# Tuning a nanobody against an Azoarcus cytochrome

A methionine on a target helix, surrounded by prolines, an isoleucine and several acidic side chains, was the landmark of this site. The target was a c-type cytochrome from Azoarcus taiwanensis, and the binder was a 122-residue nanobody. All structures and changes in binding here came from computation, not experiment.

Target sequence: MIAVGLSLPAAQAAEWLPTVFTFGASSAVAADIAKGEELAPRCVACHGAGGNSTIPKYPRLCGQHEEYLLKSMLAFRDGQRDDPEMAPQVMIYEDEDLAGLAAYFAAQKCE

Starting nanobody: QVQLQESGGGLVQAGGSLRLSCAASGSISRILTWGWYRQAPGKEREFVATITYKGIAAYADSVKGRFTISRDNAKNTVYLQMNSLKPEDTAVYYCAVRAGSGSYRLRSYKYWGQGTQVTVSS

Here is the predicted structure of the unmutated complex.
Amino acid sequence: MIAVGLSLPAAQAAEWLPTVFTFGASSAVAADIAKGEELAPRCVACHGAGGNSTIPKYPRLCGQHEEYLLKSMLAFRDGQRDDPEMAPQVMIYEDEDLAGLAAYFAAQKCE
Amino acid sequence: QVQLQESGGGLVQAGGSLRLSCAASGSISRILTWGWYRQAPGKEREFVATITYKGIAAYADSVKGRFTISRDNAKNTVYLQMNSLKPEDTAVYYCAVRAGSGSYRLRSYKYWGQGTQVTVSS
Repeated sequence: MIAVGLSLPAAQAAEWLPTVFTFGASSAVAADIAKGEELAPRCVACHGAGGNSTIPKYPRLCGQHEEYLLKSMLAFRDGQRDDPEMAPQVMIYEDEDLAGLAAYFAAQKCE
Repeated sequence: QVQLQESGGGLVQAGGSLRLSCAASGSISRILTWGWYRQAPGKEREFVATITYKGIAAYADSVKGRFTISRDNAKNTVYLQMNSLKPEDTAVYYCAVRAGSGSYRLRSYKYWGQGTQVTVSS
């Protein structure tokens, strides 16, 4: 009854979660959150599991807006933001990798 | 239009050194980053090194400490100094550039070179 309006029917086919679970954001490059989860362990030493940093100089990433996370990582990789600790961490990644990481951390709860 | 030409590849004994160059020509005026990639037969292309227009560099773990990327902005050229070469470094090496309009939206590498063969014999 309630799921009627969304076309994301958990009620139709399990393997689709509608639709649809593959239709998340309307960004130009579709984010692959599973790819982001696979790459995330490299970030843990500084930003904590799930982006829940306990080290004051490394910001928490959990729950941060996906667009901001992506913009920031692109800026570090491309030299628009200078940071000798963060830039080398993201410079090795392609656009699709960074999109996945941004989606992954944006979906995390800060605990 | 931008054209990239790699040079400096060749055959070298393990432990030796090579210096690759990649010169950009054509009409591009805004190169944000240069990259070096390599591909061995039967394997996927892999990242080697990258450098921003401000000179911040990063390297794949497999080459860190042995390879050094540098750039000469006046010549629109990037270099890869490869020391302590191993047979595992044998591959075709490609240079690439990212160029942009100042947008922070996603960007892929826009231009690739033709590649230069590096062969490290034991």

Numbering runs sequentially along each chain, without an antibody scheme. Initially, the binder's Thr50, Thr52, Ile56 and Ala58 gathered around that methionine, target Met91. Binder Phe47 lay against target Ile92, while binder Tyr37 and Arg98 engaged target Glu94. Each mutant was compared with the working design, the best one so far.

## Leu32 to Tyr, Thr33 to Tyr

This CDR1 pair underperformed in silico and was dropped. Leu32 had grazed target Asp78 and Gln80, and Thr33 had rested against Asp78. The mutant could not be placed reliably, so crowding by the aromatic rings is only a possible explanation.

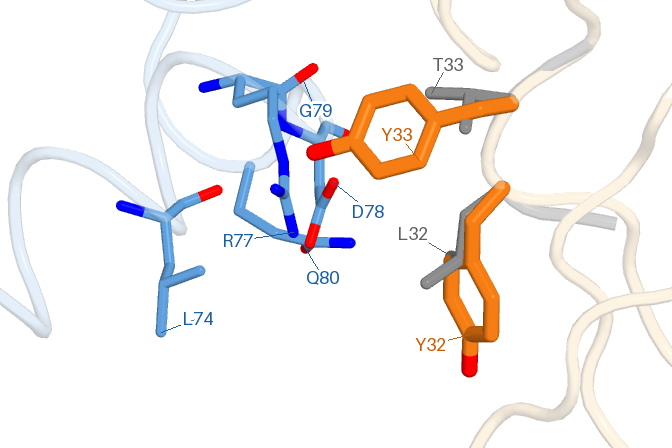
Leu32 to Tyr and Thr33 to Tyr on the earlier pose near target Asp78 and Gln80, with old side chains gray, new ones orange and target residues blue. Throughout, dashed lines are the polar contacts of just the one model drawn; the text counts only contacts that most of the models share.

## Gly102 to Ala, Leu106 to Gly

These CDR3 mutations came out ahead in the prediction and entered the working design. Neither position touched the target consistently before or after, so contacts did not explain the gain.

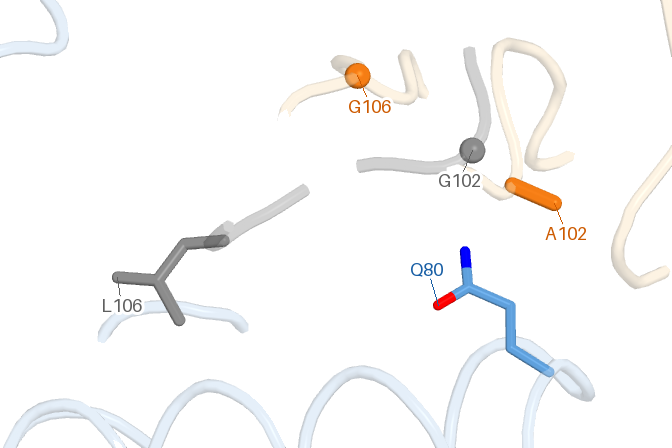
Gly102 to Ala and Leu106 to Gly near target Gln80, with the old binder laid onto the new pose.

## Thr52 to Ile

Predicted binding was sharply reduced by this CDR2 mutation, so threonine stayed. It had sat against target Gly79 and Met91, whereas isoleucine yielded no dependable pose. Replacing a hydroxyl with more hydrocarbon may have been costly beside the target's polar backbone.

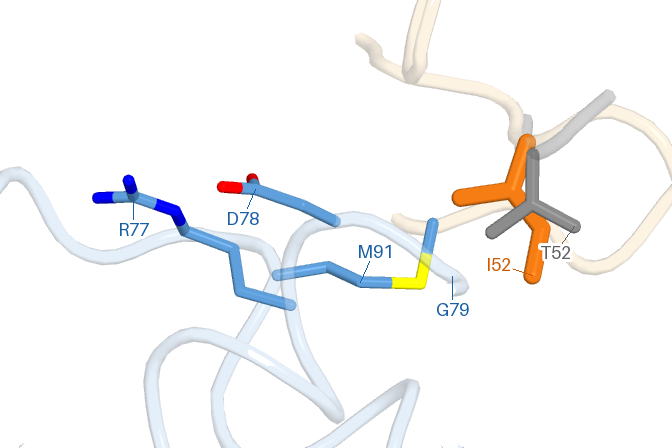
Thr52 to Ile beside target Arg77, Asp78, Gly79 and Met91.

## Ile51 to Gly, Ile56 to Leu

Predicted binding was essentially unchanged, and this CDR2 pair was not kept. Position 51 only brushed target Met91 either way. Ile56 had contacted target Asp82, Ala87 and Pro88 in this comparison, while leucine met Pro84 and Met91, apparently an even trade of packing partners.

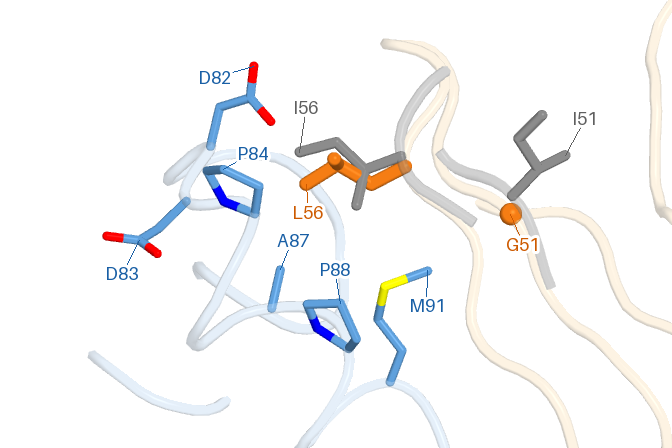
Ile51 to Gly and Ile56 to Leu, with target Pro84, Ala87, Pro88 and Met91.

## Thr52 to Asn

Asparagine at this CDR2 position outperformed the working design in silico and was carried forward. It kept threonine's contacts with target Gly79 and Met91 and added Asp78. Elsewhere, binder Tyr104 reached target Glu67 and Leu70, although binder Lys54 lost its salt bridge to target Asp82.

Taken with the isoleucine result, this suggested that position 52 suited a compact polar group. An amide can pair with exposed backbone, and later models showed Asn52 hydrogen bonding to the backbone of target Arg77 or Phe76.

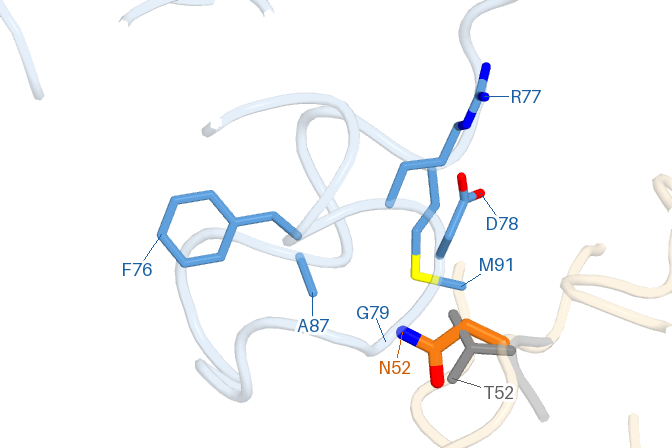
Thr52 to Asn near target Asp78, Gly79 and Met91, with the old binder laid onto the new pose.

## Leu32 to Thr

This CDR1 mutation was predicted to improve binding and was retained. Both side chains lay against target Asp78, but a small hydroxyl-bearing residue is plausibly a better neighbour for a carboxylate. CDR3 may also have contributed, since binder Ala102 gained contact with target Leu74 and binder Arg107 with target Asp95.

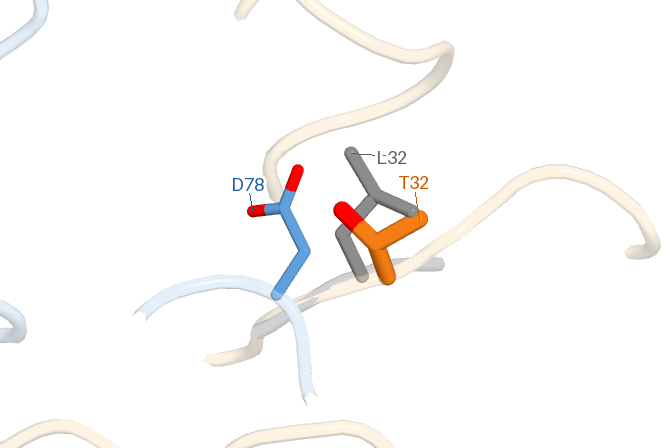
Leu32 to Thr beside target Asp78.

## Thr50 to Asn, Arg107 to Lys

This mutant came out far behind in the prediction and was discarded. In CDR2, Asn50 kept threonine's contact with target Met91 and added a hydrogen bond to its backbone. In CDR3, Arg107 had lain along target Asp95 and Glu96, but lysine only skimmed Arg77 and Asp95. Binder Thr32 also lost target Asp78. The new hydrogen bond evidently did not compensate, though neither mutation could be blamed individually.

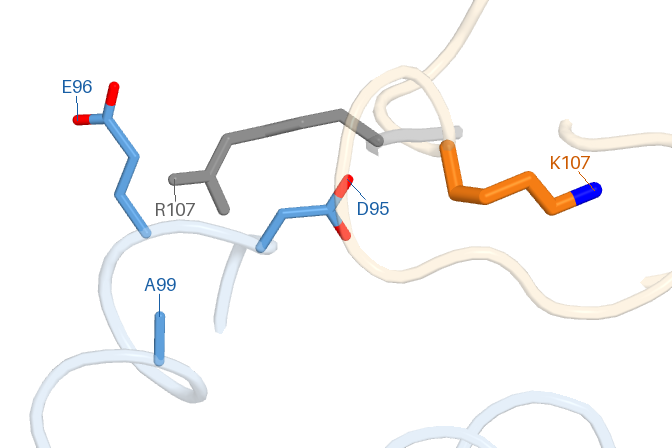
Arg107 to Lys near target Asp95, Glu96 and Ala99.

## Ile56 to Tyr, Ala57 to Thr, Gly100 to Arg

Predicted binding was improved, and all three joined the working design. In CDR2, Ile56 had covered target Ala87, Pro88 and Met91. Tyrosine stretched across Asp82, Asp83, Pro84, Ala87 and Met91 and hydrogen bonded to Asp82, its ring and hydroxyl matching a partly nonpolar, partly acidic surface.

Position 57 remained marginal. In CDR3, Arg100 formed a salt bridge with target Asp78, where glycine had made no lasting contact. Either the tyrosine or the arginine could have helped.

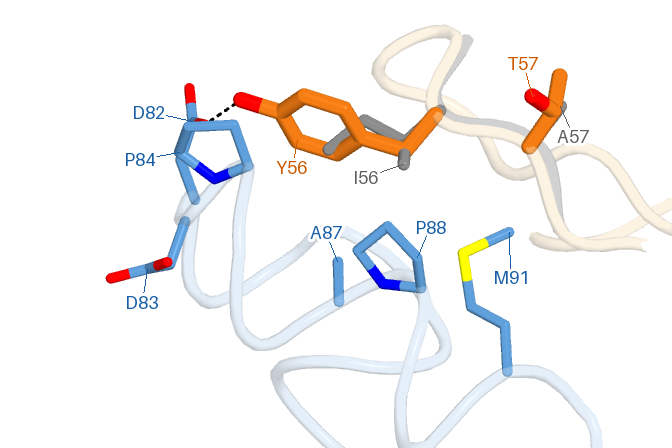
Ile56 to Tyr and Ala57 to Thr, with target Asp82, Pro84, Ala87 and Met91.

## Ser108 to Thr

This CDR3 mutation left predicted binding about level and was not adopted. Serine had brushed target Arg77, and threonine added only glancing contacts with Asp78 and Asp95, probably too light to matter.

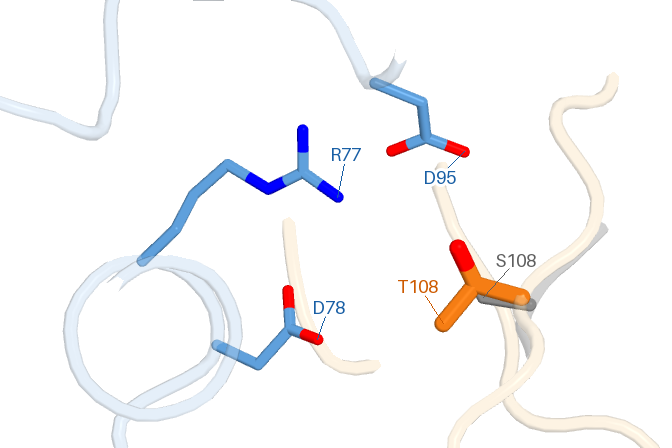
Ser108 to Thr near target Arg77, Asp78 and Asp95.

## Lys54 to Leu

The prediction was again roughly a tie, so this CDR2 lysine stayed. It had touched target Gly79, and leucine touched both Gly79 and Asp82. Lysine had no salt bridge in this comparison, which may explain why its charge was dispensable.

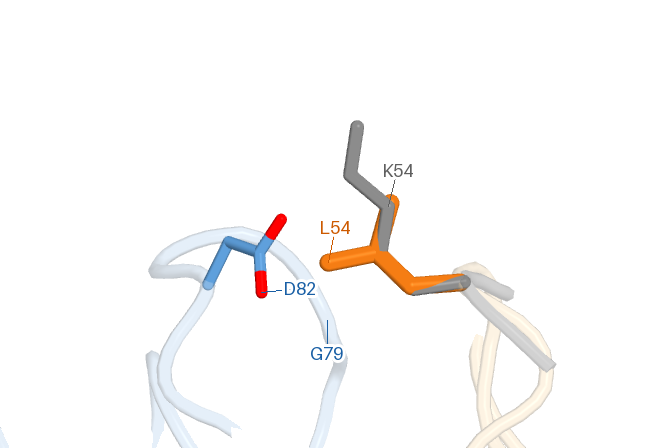
Lys54 to Leu near target Gly79 and Asp82, with the old binder laid onto the new pose.

## Ala58 to Met

Methionine at this CDR2 position was predicted to impair binding and was rejected. Alanine had nestled against target Pro88, while the longer side chain reached Ile92 instead. Despite some new contacts elsewhere, binder Tyr37 lost its hydrogen bond to target Glu94, and binder Thr33 left target Asp78. The extra bulk may have disturbed how the nanobody sat.

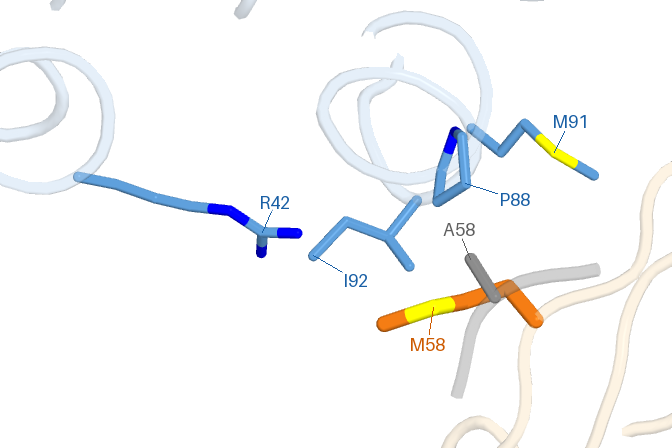
Ala58 to Met among target Pro88, Met91 and Ile92.

## Thr50 to Glu, Tyr56 to Ala, Arg100 to Tyr

This combination underperformed in silico and was set aside. In CDR2, Glu50 still contacted target Met91 but brought negative charge to an already acidic site. Ala56 gave up tyrosine's broad coverage and hydrogen bond, merely grazing target Ala87 and Met91. In CDR3, Tyr100 exchanged the salt bridge to target Asp78 for a faint touch on Gln80. Any of these could have contributed.

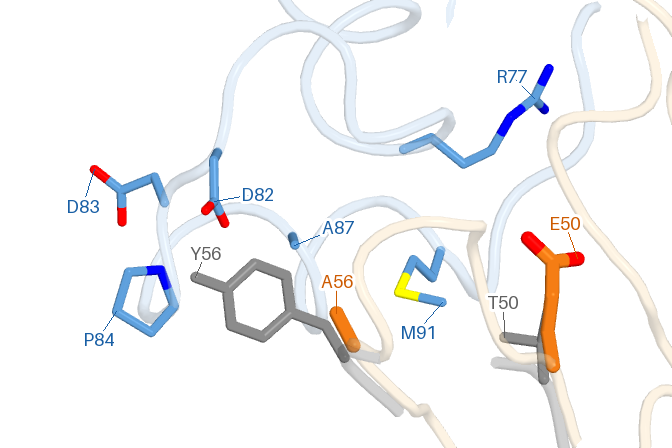
Thr50 to Glu and Tyr56 to Ala, with target Asp82, Pro84, Ala87 and Met91.

## Tyr53 to Trp, Ala58 to Gln, Arg98 to Phe

Predicted binding fell steeply, and none of these was kept. In CDR2, Trp53 reached target Gly79 and Asp82, where tyrosine had only skimmed Asp78. Gln58 extended alanine's contact with target Pro88 to Met91 and Ile92 and hydrogen bonded to the Pro88 backbone.

In CDR3, Phe98 stayed against target Arg77 and removed a like-charge pairing, but sacrificed the salt bridge to Glu94. The pose shifted, and hydrogen bonds from binder Tyr37 to target Glu94 and binder Asn52 to target Arg77 disappeared. Losing hold of Glu94 was a plausible cause, as was bulk at position 58.

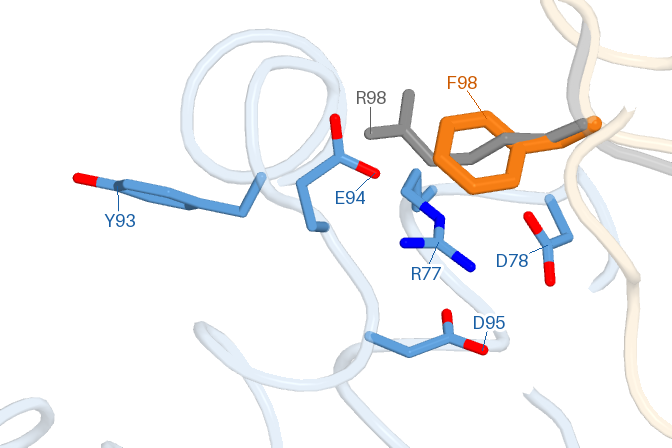
Arg98 to Phe near target Arg77 and Glu94, with the old binder laid onto the new pose.

## Tyr104 to Pro, Ser108 to Thr

This CDR3 pair made no appreciable difference to predicted binding and was left out. Tyr104 had by then drifted off the target, and proline made no stable contact either. Thr108 lost only serine's light touch on target Arg77, so little seemed to be at stake.

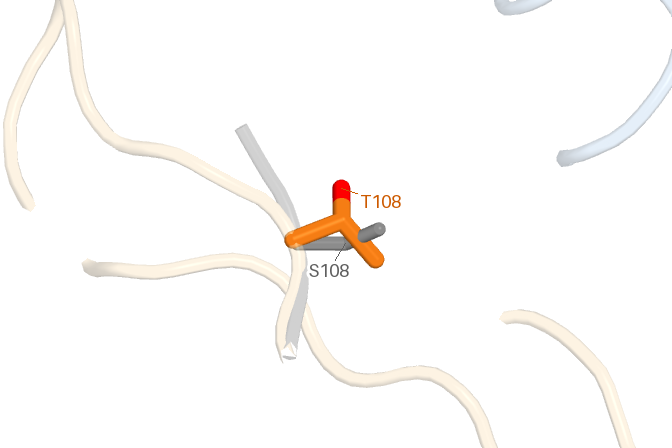
Ser108 to Thr, with the old binder laid onto the new pose and no target residue close enough to draw.

## Tyr56 to Leu

Leucine at this CDR2 position finished about even in the prediction, and tyrosine remained. The mutant lost the hydrogen bond to target Asp82 but still covered Pro84 and Met91. Nonpolar coverage therefore seemed sufficient, a reason not to credit the earlier gain to tyrosine alone.

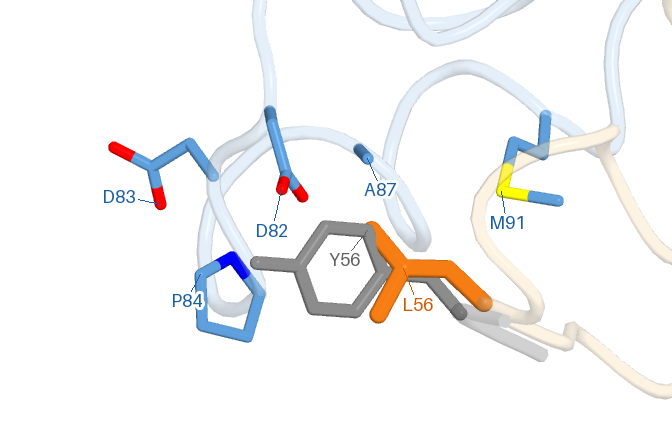
Tyr56 to Leu beside target Asp82, Pro84 and Met91.

## Tyr53 to Arg, Ser103 to Asp, Arg107 to Leu

This mutant came out ahead in the prediction and became the working design. Position 53 in CDR2 stayed peripheral, and position 103 in CDR3 remained off the target. Arg107, also in CDR3, no longer had a consistent contact, whereas leucine settled against target Leu74 and Asp95.

Binder Tyr104 also hydrogen bonded to target Glu67, and the backbone of binder Ser108 to target Asp95. Nonpolar packing against Leu74 may have steadied the loop, although Leu107 was never tested alone.

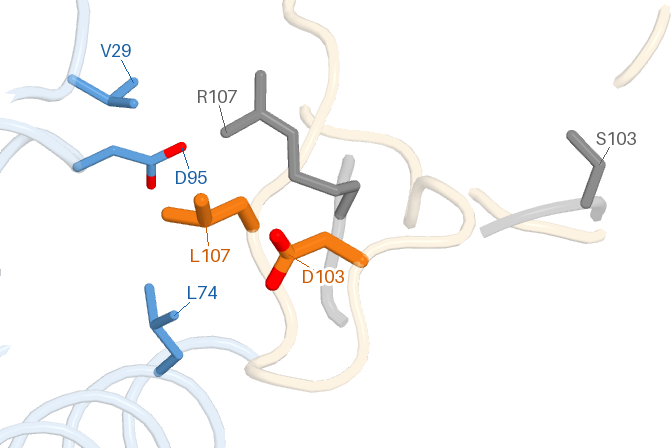
Ser103 to Asp and Arg107 to Leu, with target Val29, Leu74 and Asp95.

## What this target wants from a binder

That mutant was the best overall, far ahead of the start in predicted binding and with a confidently modelled interface. It carried Thr32, Asn52, Arg53, Tyr56, Thr57, Arg100, Ala102, Asp103, Gly106 and Leu107.

Final nanobody: QVQLQESGGGLVQAGGSLRLSCAASGSISRITTWGWYRQAPGKEREFVATINRKGYTAYADSVKGRFTISRDNAKNTVYLQMNSLKPEDTAVYYCAVRARSADYRGLSYKYWGQGTQVTVSS

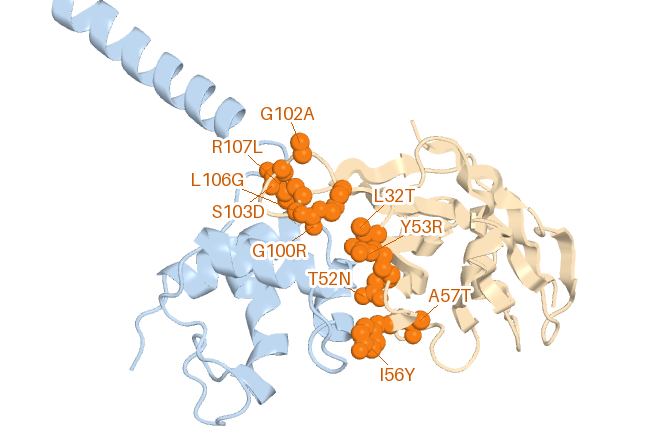
The final complex, with the target pale blue, the binder pale orange and side chains that differ from the start as orange spheres.

The predictions favored covering target Met91 and its neighbours with binder Thr50, Phe47 and a sizeable residue at 56, where tyrosine and leucine did about equally well. Along target Arg77 to Gly79, they favored compact polar side chains, with the clearest evidence for binder Asn52 and Thr32. Every improved design kept binder Tyr37 and Arg98, the partners of target Glu94, which binder Lys110 also engaged in the final model. Leucine at binder position 107 appeared to suit target Leu74.

The predictions argued against isoleucine at binder position 52 and against enlarging Ala58. More tentatively, because they came in combinations, they disfavored paired tyrosines at 32 and 33, replacing Thr50, shrinking position 56 to alanine and removing the charge at 98.